Designing a nanobody against a RelE/StbE toxin from Actinobaculum suis

The target is an addiction module toxin of the RelE/StbE family from Actinobaculum suis, or possibly one domain of it. The site is a mostly helical surface, together with an adjoining loop and the toxin's N-terminus.

Target sequence: MGWKIEYLPGALKDLKKLDKQVAREITAYLRDLASTGFPEKQGKPLSGKLAGLRRYRWRDWRVVTRLDHENFIILAVAVGHRSRIYE

Starting nanobody, 126 residues: QVQLQESGGGLVQAGGSLTLSCAVSGLTFSDYTMGWFRQAPGKEREFVAAISLLGLFTYYTDSVKGRFTISRDNAKNTVFLQMNSLKPEDTAVYYCAARAARRGGYFDITTGYDYWGQGTQVTVSS

A model of the two together, with the target as the first chain:
Amino acid sequence: MGWKIEYLPGALKDLKKLDKQVAREITAYLRDLASTGFPEKQGKPLSGKLAGLRRYRWRDWRVVTRLDHENFIILAVAVGHRSRIYE
Amino acid sequence: QVQLQESGGGLVQAGGSLTLSCAVSGLTFSDYTMGWFRQAPGKEREFVAAISLLGLFTYYTDSVKGRFTISRDNAKNTVFLQMNSLKPEDTAVYYCAARAARRGGYFDITTGYDYWGQGTQVTVSS
Repeated sequence: MGWKIEYLPGALKDLKKLDKQVAREITAYLRDLASTGFPEKQGKPLSGKLAGLRRYRWRDWRVVTRLDHENFIILAVAVGHRSRIYE
Repeated sequence: QVQLQESGGGLVQAGGSLTLSCAVSGLTFSDYTMGWFRQAPGKEREFVAAISLLGLFTYYTDSVKGRFTISRDNAKNTVFLQMNSLKPEDTAVYYCAARAARRGGYFDITTGYDYWGQGTQVTVSS
């Protein structure tokens, strides 16, 4: 059917800190990303200590994921504002 | 019954612009990824552009990037292809296509389209 979205506990915690409308928009963004069928052609791959992760942008927000191509899972790792840097 | 109807094709001079539309009925439009394909005489049908369910993501073949824009209006069950800076090599029959979201297995936005329109001719003269 397509890619599945899953959230690590840290990403869920990040979303809970946001305004509810913003959190809904970010989850809709990930669902729309999954519908493309190849999320690896969107966003930017990260490097260095963050190698293997991919960053997506929506408005002022950033979503860090790990793509599991074997199981077709987009795993949300972290969510944050562009003015804050994830480690 | 699913129907995809393209419109907006025609004859245009090189450098010109044209907007294609595709009206879709008989399916829940917002559950479908939409695409545009084209086929020039003597050539295989090729992927042109695709747009995700909510329109947040678009994809284009390299030869049309920066010149073509795909968009959709889910309230009107319509997908569009704005074509700017047209070249004679853009001459083709353009097809609208719809693909349901699918789970499992290999998946590529350029393949697996379930429903197709009859096509609209675009001719770009020098």

All the structures and binding outcomes here are computed, and none has been measured. Numbering runs sequentially along each chain, without an antibody scheme.

In the starting model, the binder's CDR2 surrounds target D32, hydrogen bonding to it through S52 and the backbone of residues 53 to 56. Binder L54, L56 and F57 lie against the same helix, while CDR3 reaches target M1, G2 and the stretch from T36 to F38. Each variant is made from the best design so far, called the reference, and compared with it.

1. The predicted outcome of L54->V for engagement of the target is a loss. Binder L54 rests against target A28 and D32 and bonds to D32 through its backbone; with valine, the binder cannot be placed reliably. A shorter, beta-branched side chain may fit this turn of CDR2 poorly.

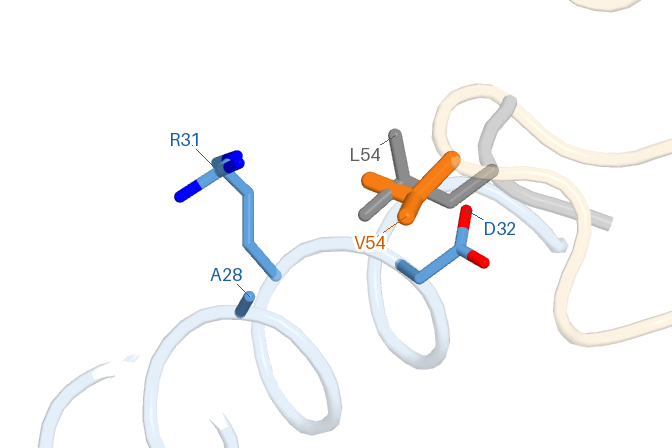
L54->V is shown beside target A28, R31 and D32, with the old side chain gray, the new one orange and target residues blue. Dashes in these pictures mark polar contacts in a single prediction; a bond that most other predictions lack is treated as absent in the text.

2. Judged against the reference, S52->Y confers diminished predicted binding. The binder's serine hydrogen bonds to target D32, and the tyrosine variant has no convincing docked arrangement. A ring this large probably cannot put its hydroxyl where serine does.

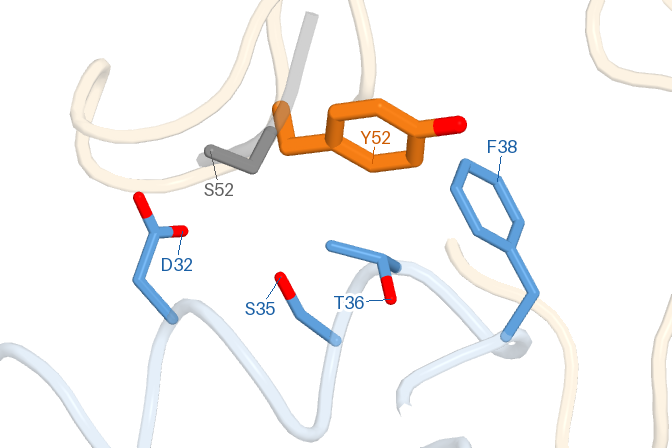
S52->Y is shown with target D32, S35, T36 and F38.

3. Once L54->K is introduced, the modelled interaction weakens. Leucine's contacts with target A28 and D32 give way to an uncertain placement. Lysine might seem a natural partner for the aspartate, but compact nonpolar bulk may matter more here than opposite charge.

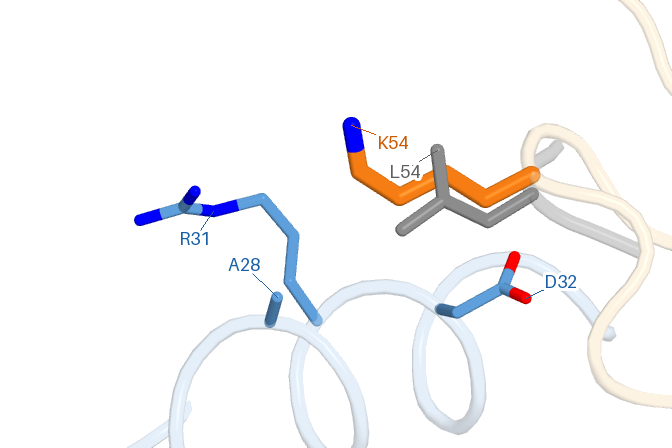
L54->K appears beside target A28, R31 and D32.

4. Predicted affinity for the F57->V variant goes down. In CDR2, binder F57 spreads across target Y29, D32, L33, T36 and Q42. The variant gives no dependable complex, plausibly because valine is too small to cover that patch.

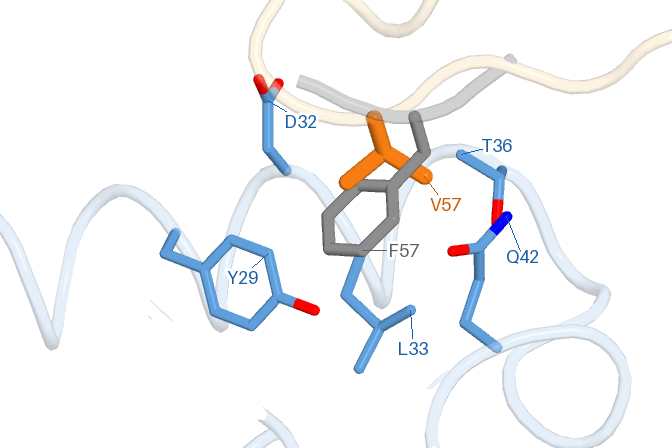
F57->V is drawn with target Y29, D32, L33, T36 and Q42.

5. At first look, L54->Y seems to hurt predicted binding. Where leucine sits against target A28 and D32, tyrosine leaves the docking unresolved. Since valine also loses ground, the position appears sensitive to shape as well as size.

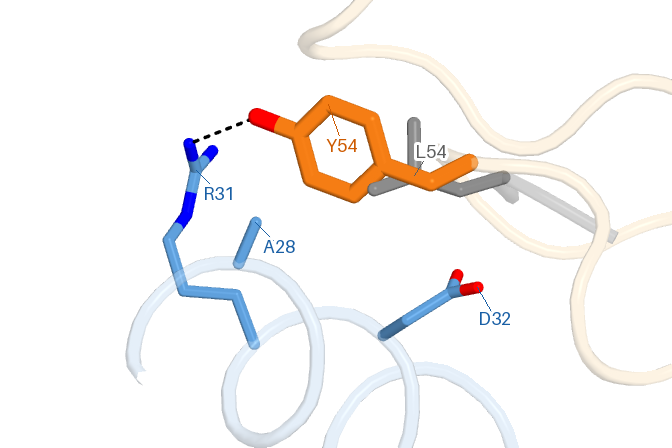
Target A28, R31 and D32 are shown around L54->Y.

6. For F57->L, the computed outcome is a loss of engagement. Leucine keeps the position hydrophobic, yet no trustworthy arrangement replaces the ring's contacts with target Y29, L33 and their neighbours. This suggests that the flat aromatic face matters. The starting design is still the reference.

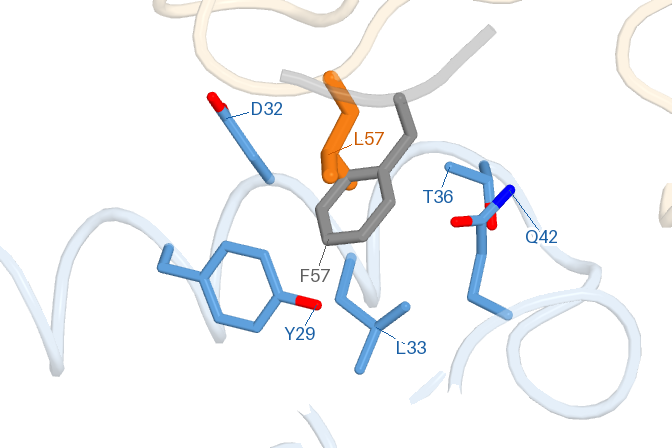
F57->L appears with target Y29, D32, L33, T36 and Q42.

7. Compared with the reference, G105->R confers improved predicted binding. The CDR3 glycine only grazes target F72, whereas arginine settles against it. Its long side chain and flat, charged tip can both associate with an aromatic ring, which may explain the gain. This variant becomes the reference.

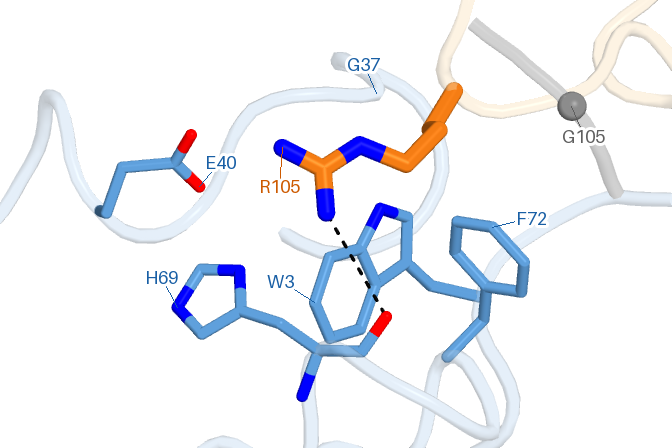
G105->R is shown with target W3, G37, E40, H69 and F72, the old binder laid onto the new pose.

8. With R105->L in place, the predicted interaction weakens. Leucine makes only glancing contact with target F72, much as glycine does. Hydrophobicity alone appears not to replace arginine's reach or charge, and binder R105 stays.

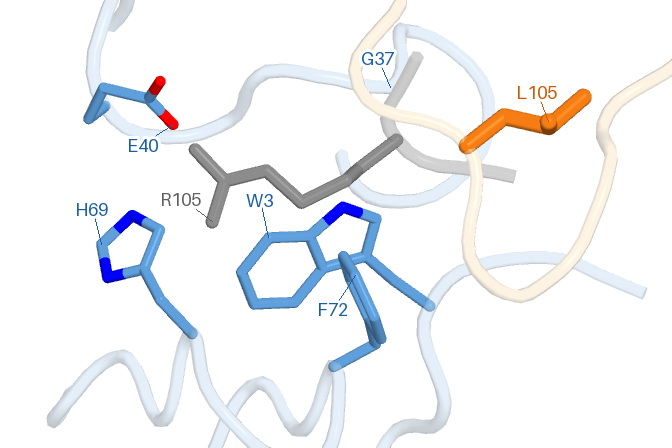
R105->L is drawn among target W3, G37, E40, H69 and F72.

9. Predicted affinity for the F57->Y variant drops sharply. Phenylalanine's seat against target Y29, D32, L33, T36 and Q42 gives way to an unreliable docking. The only addition is a hydroxyl, so the patch may lack room or a bonding partner for it.

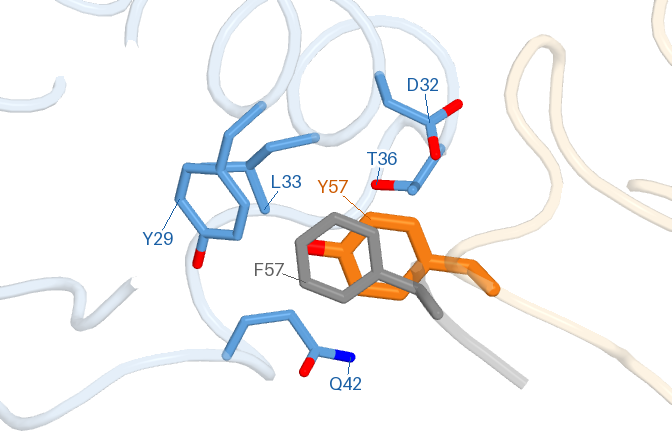
F57->Y is shown beside target Y29, D32, L33, T36 and Q42.

10. On a quick reading, F57->E seems to hurt predicted binding badly. The ring that covers target Y29 and L33 is gone, and no well-defined complex emerges. Glutamate would also bring negative charge near target D32, a likely further cost.

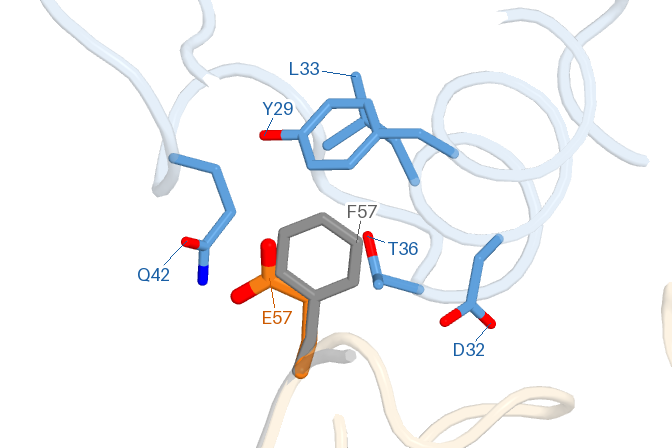
F57->E is shown with target Y29, D32, L33, T36 and Q42, the variant laid onto the earlier design's pose.

11. The modelled outcome of T33->A is a loss in binding. In CDR1, binder T33 brushes target S35, while alanine makes no lasting contact. The hydrogen bond from binder R99 to the S35 backbone also disappears, so threonine may help organize this edge of the interface.

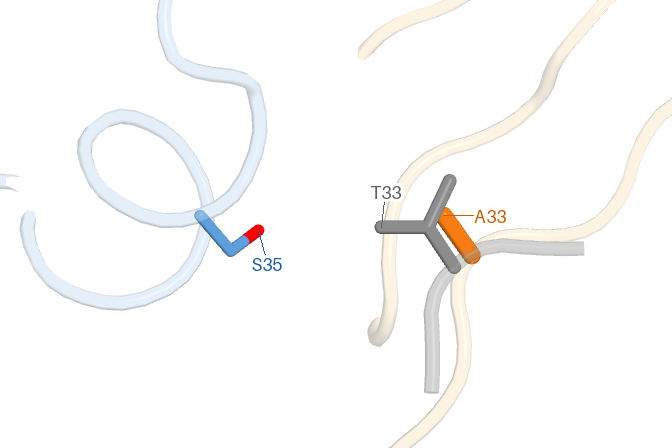
T33->A appears next to target S35.

12. Against the reference, G104->D confers essentially no change in predicted binding. The CDR3 glycine has no consistent target contact, and aspartate merely skims target F72. The position appears peripheral enough to tolerate a charge, and the edit is not kept.

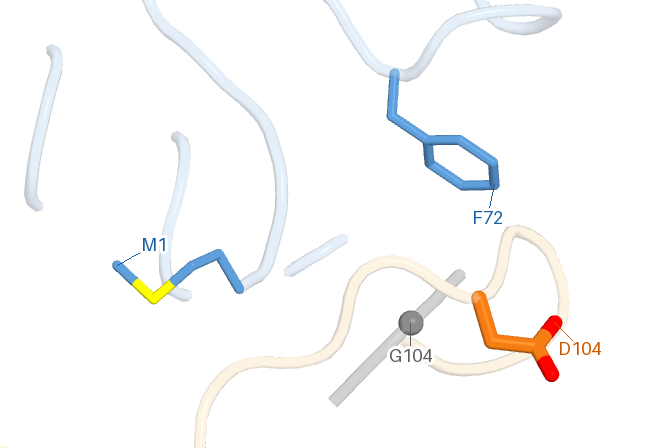
G104->D is drawn with target M1 and F72.

13. Once L54->F is introduced, the computed interaction weakens greatly. Leucine's contacts with target A28 and D32 again give way to an undetermined placement. With valine, lysine, tyrosine and phenylalanine all disfavored, leucine's particular shape probably suits both the helix surface and the turn around D32.

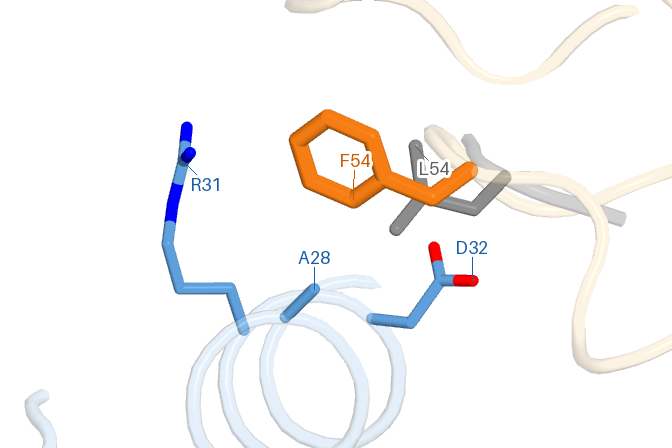
L54->F is shown alongside target A28, R31 and D32.

14. Predicted affinity for the L53->N variant goes down. Like leucine, asparagine in this CDR2 position contacts target S35 and bonds to D32 through its backbone, so the local contacts do not explain the result. Farther away, binder A101 and R103 gain backbone hydrogen bonds to target M1 relative to the reference, while binder R105 loses its contact with target F72.

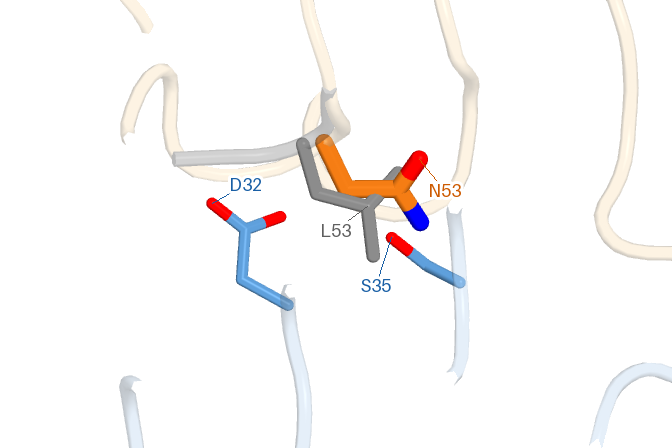
L53->N appears with target D32 and S35.

15. At a glance, R99->H seems neutral for predicted binding. The CDR3 arginine bonds to the backbone of target S35, whereas histidine holds no steady contact. Binder F107 meanwhile comes to rest on target S35, T36 and G37. Either that compensates or the bond contributes little. The reference keeps R99.

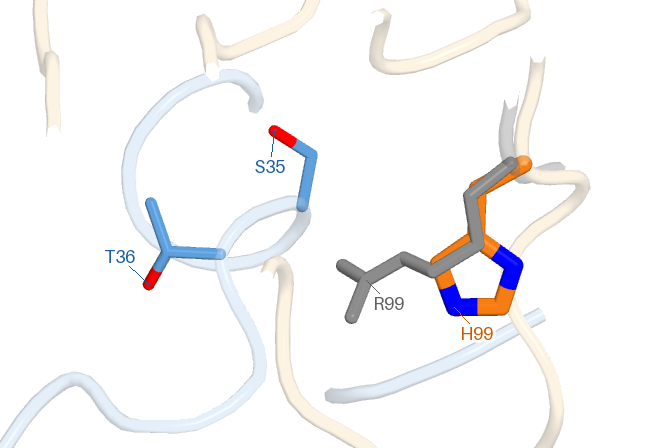
R99->H is drawn beside target S35 and T36.

16. The predicted outcome of L53->I is an improvement in engagement. Isoleucine retains leucine's backbone bond to target D32 and its contact with S35, and adds a backbone bond to S35 and packing against D32. Elsewhere, binder G55 regains its backbone bond to D32, binder A101 meets S35, and binder R105 bonds to the backbone of target M1, though binder R99 releases S35. Beta branching may settle CDR2 more closely on the helix. The edit joins G105->R in the reference.

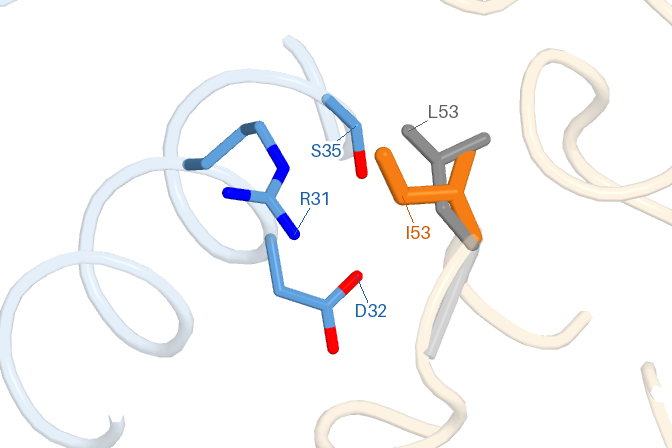
L53->I is shown with target R31, D32 and S35.

17. Judged against that reference, Y106->F confers improved predicted binding. The CDR3 tyrosine scarcely reaches target M1, while phenylalanine lies against target T36 and forms a backbone-to-backbone hydrogen bond with it. Binder I53, Y59 and R105 gain contacts with target R31, K41 and F38, respectively, while the bonds from binder R102 to target G2 and binder R105 to target M1 are lost. Removing the hydroxyl may let CDR3 reseat toward the end of the helix. The edit is carried forward.

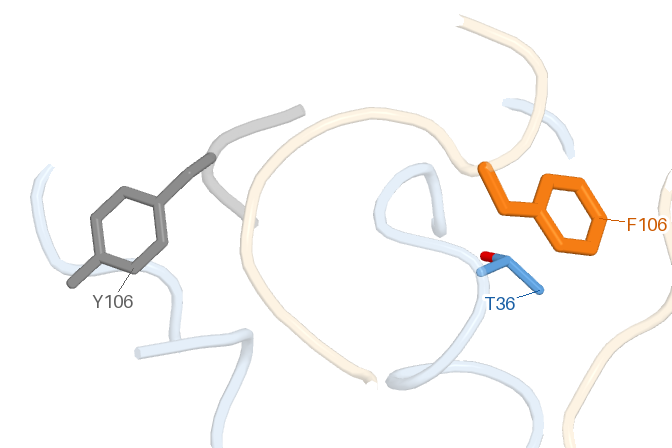
Y106->F is shown with target T36, the old binder laid onto the new pose.

18. With R103->P introduced, the modelled interaction weakens severely. The CDR3 arginine makes a backbone-to-backbone hydrogen bond with target M1 and leans on F72. Proline touches target G2 and F72 but loses the bond, and the contacts of binder I53, Y59 and R105 with target R31, K41 and F38 go too. Proline has no amide hydrogen and restricts the backbone, either of which could unsettle the loop. The reference keeps R103.

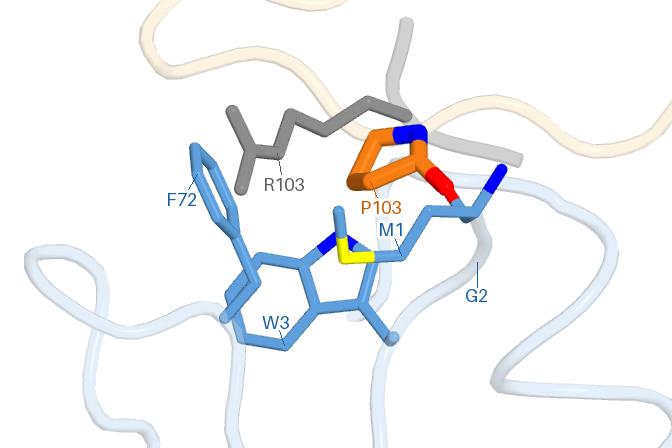
R103->P appears with target M1, G2, W3 and F72.

The best design is L53->I + G105->R + Y106->F. Its predicted binding is far better than that of the starting nanobody, although the interface is modelled with only moderate confidence.

Final sequence: QVQLQESGGGLVQAGGSLTLSCAVSGLTFSDYTMGWFRQAPGKEREFVAAISILGLFTYYTDSVKGRFTISRDNAKNTVFLQMNSLKPEDTAVYYCAARAARRGRFFDITTGYDYWGQGTQVTVSS

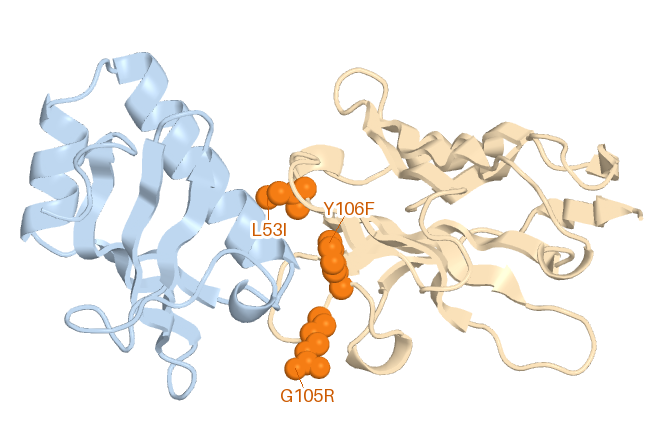
The whole final complex is shown with the target pale blue, the binder pale orange and the side chains that differ from the start as orange spheres.

The predictions favor a binder whose CDR2 cradles target D32 with a small hydroxyl side chain at 52 and the backbone of 53 to 56, surrounded by closely fitting nonpolar groups. Among the residues tried, that means isoleucine at binder position 53, leucine at 54, and phenylalanine at 57 over target Y29, L33, T36 and Q42. Binder L56 and Y59 extend the contact surface, but no edit tests them.

In CDR3, the predictions favor arginine at 105, which ends up against target F38, phenylalanine at 106 against target T36, and a residue at 103 whose backbone can bond to target M1. In CDR1 they prefer threonine to alanine at 33, beside target S35. Binder positions 99 and 104 each tolerate the one replacement tried. The changes they disfavor in the binder are a bulky ring at 52, asparagine at 53, smaller, charged or aromatic residues at 54, aliphatic, acidic or hydroxyl-bearing residues at 57, proline at 103, and glycine or leucine at 105.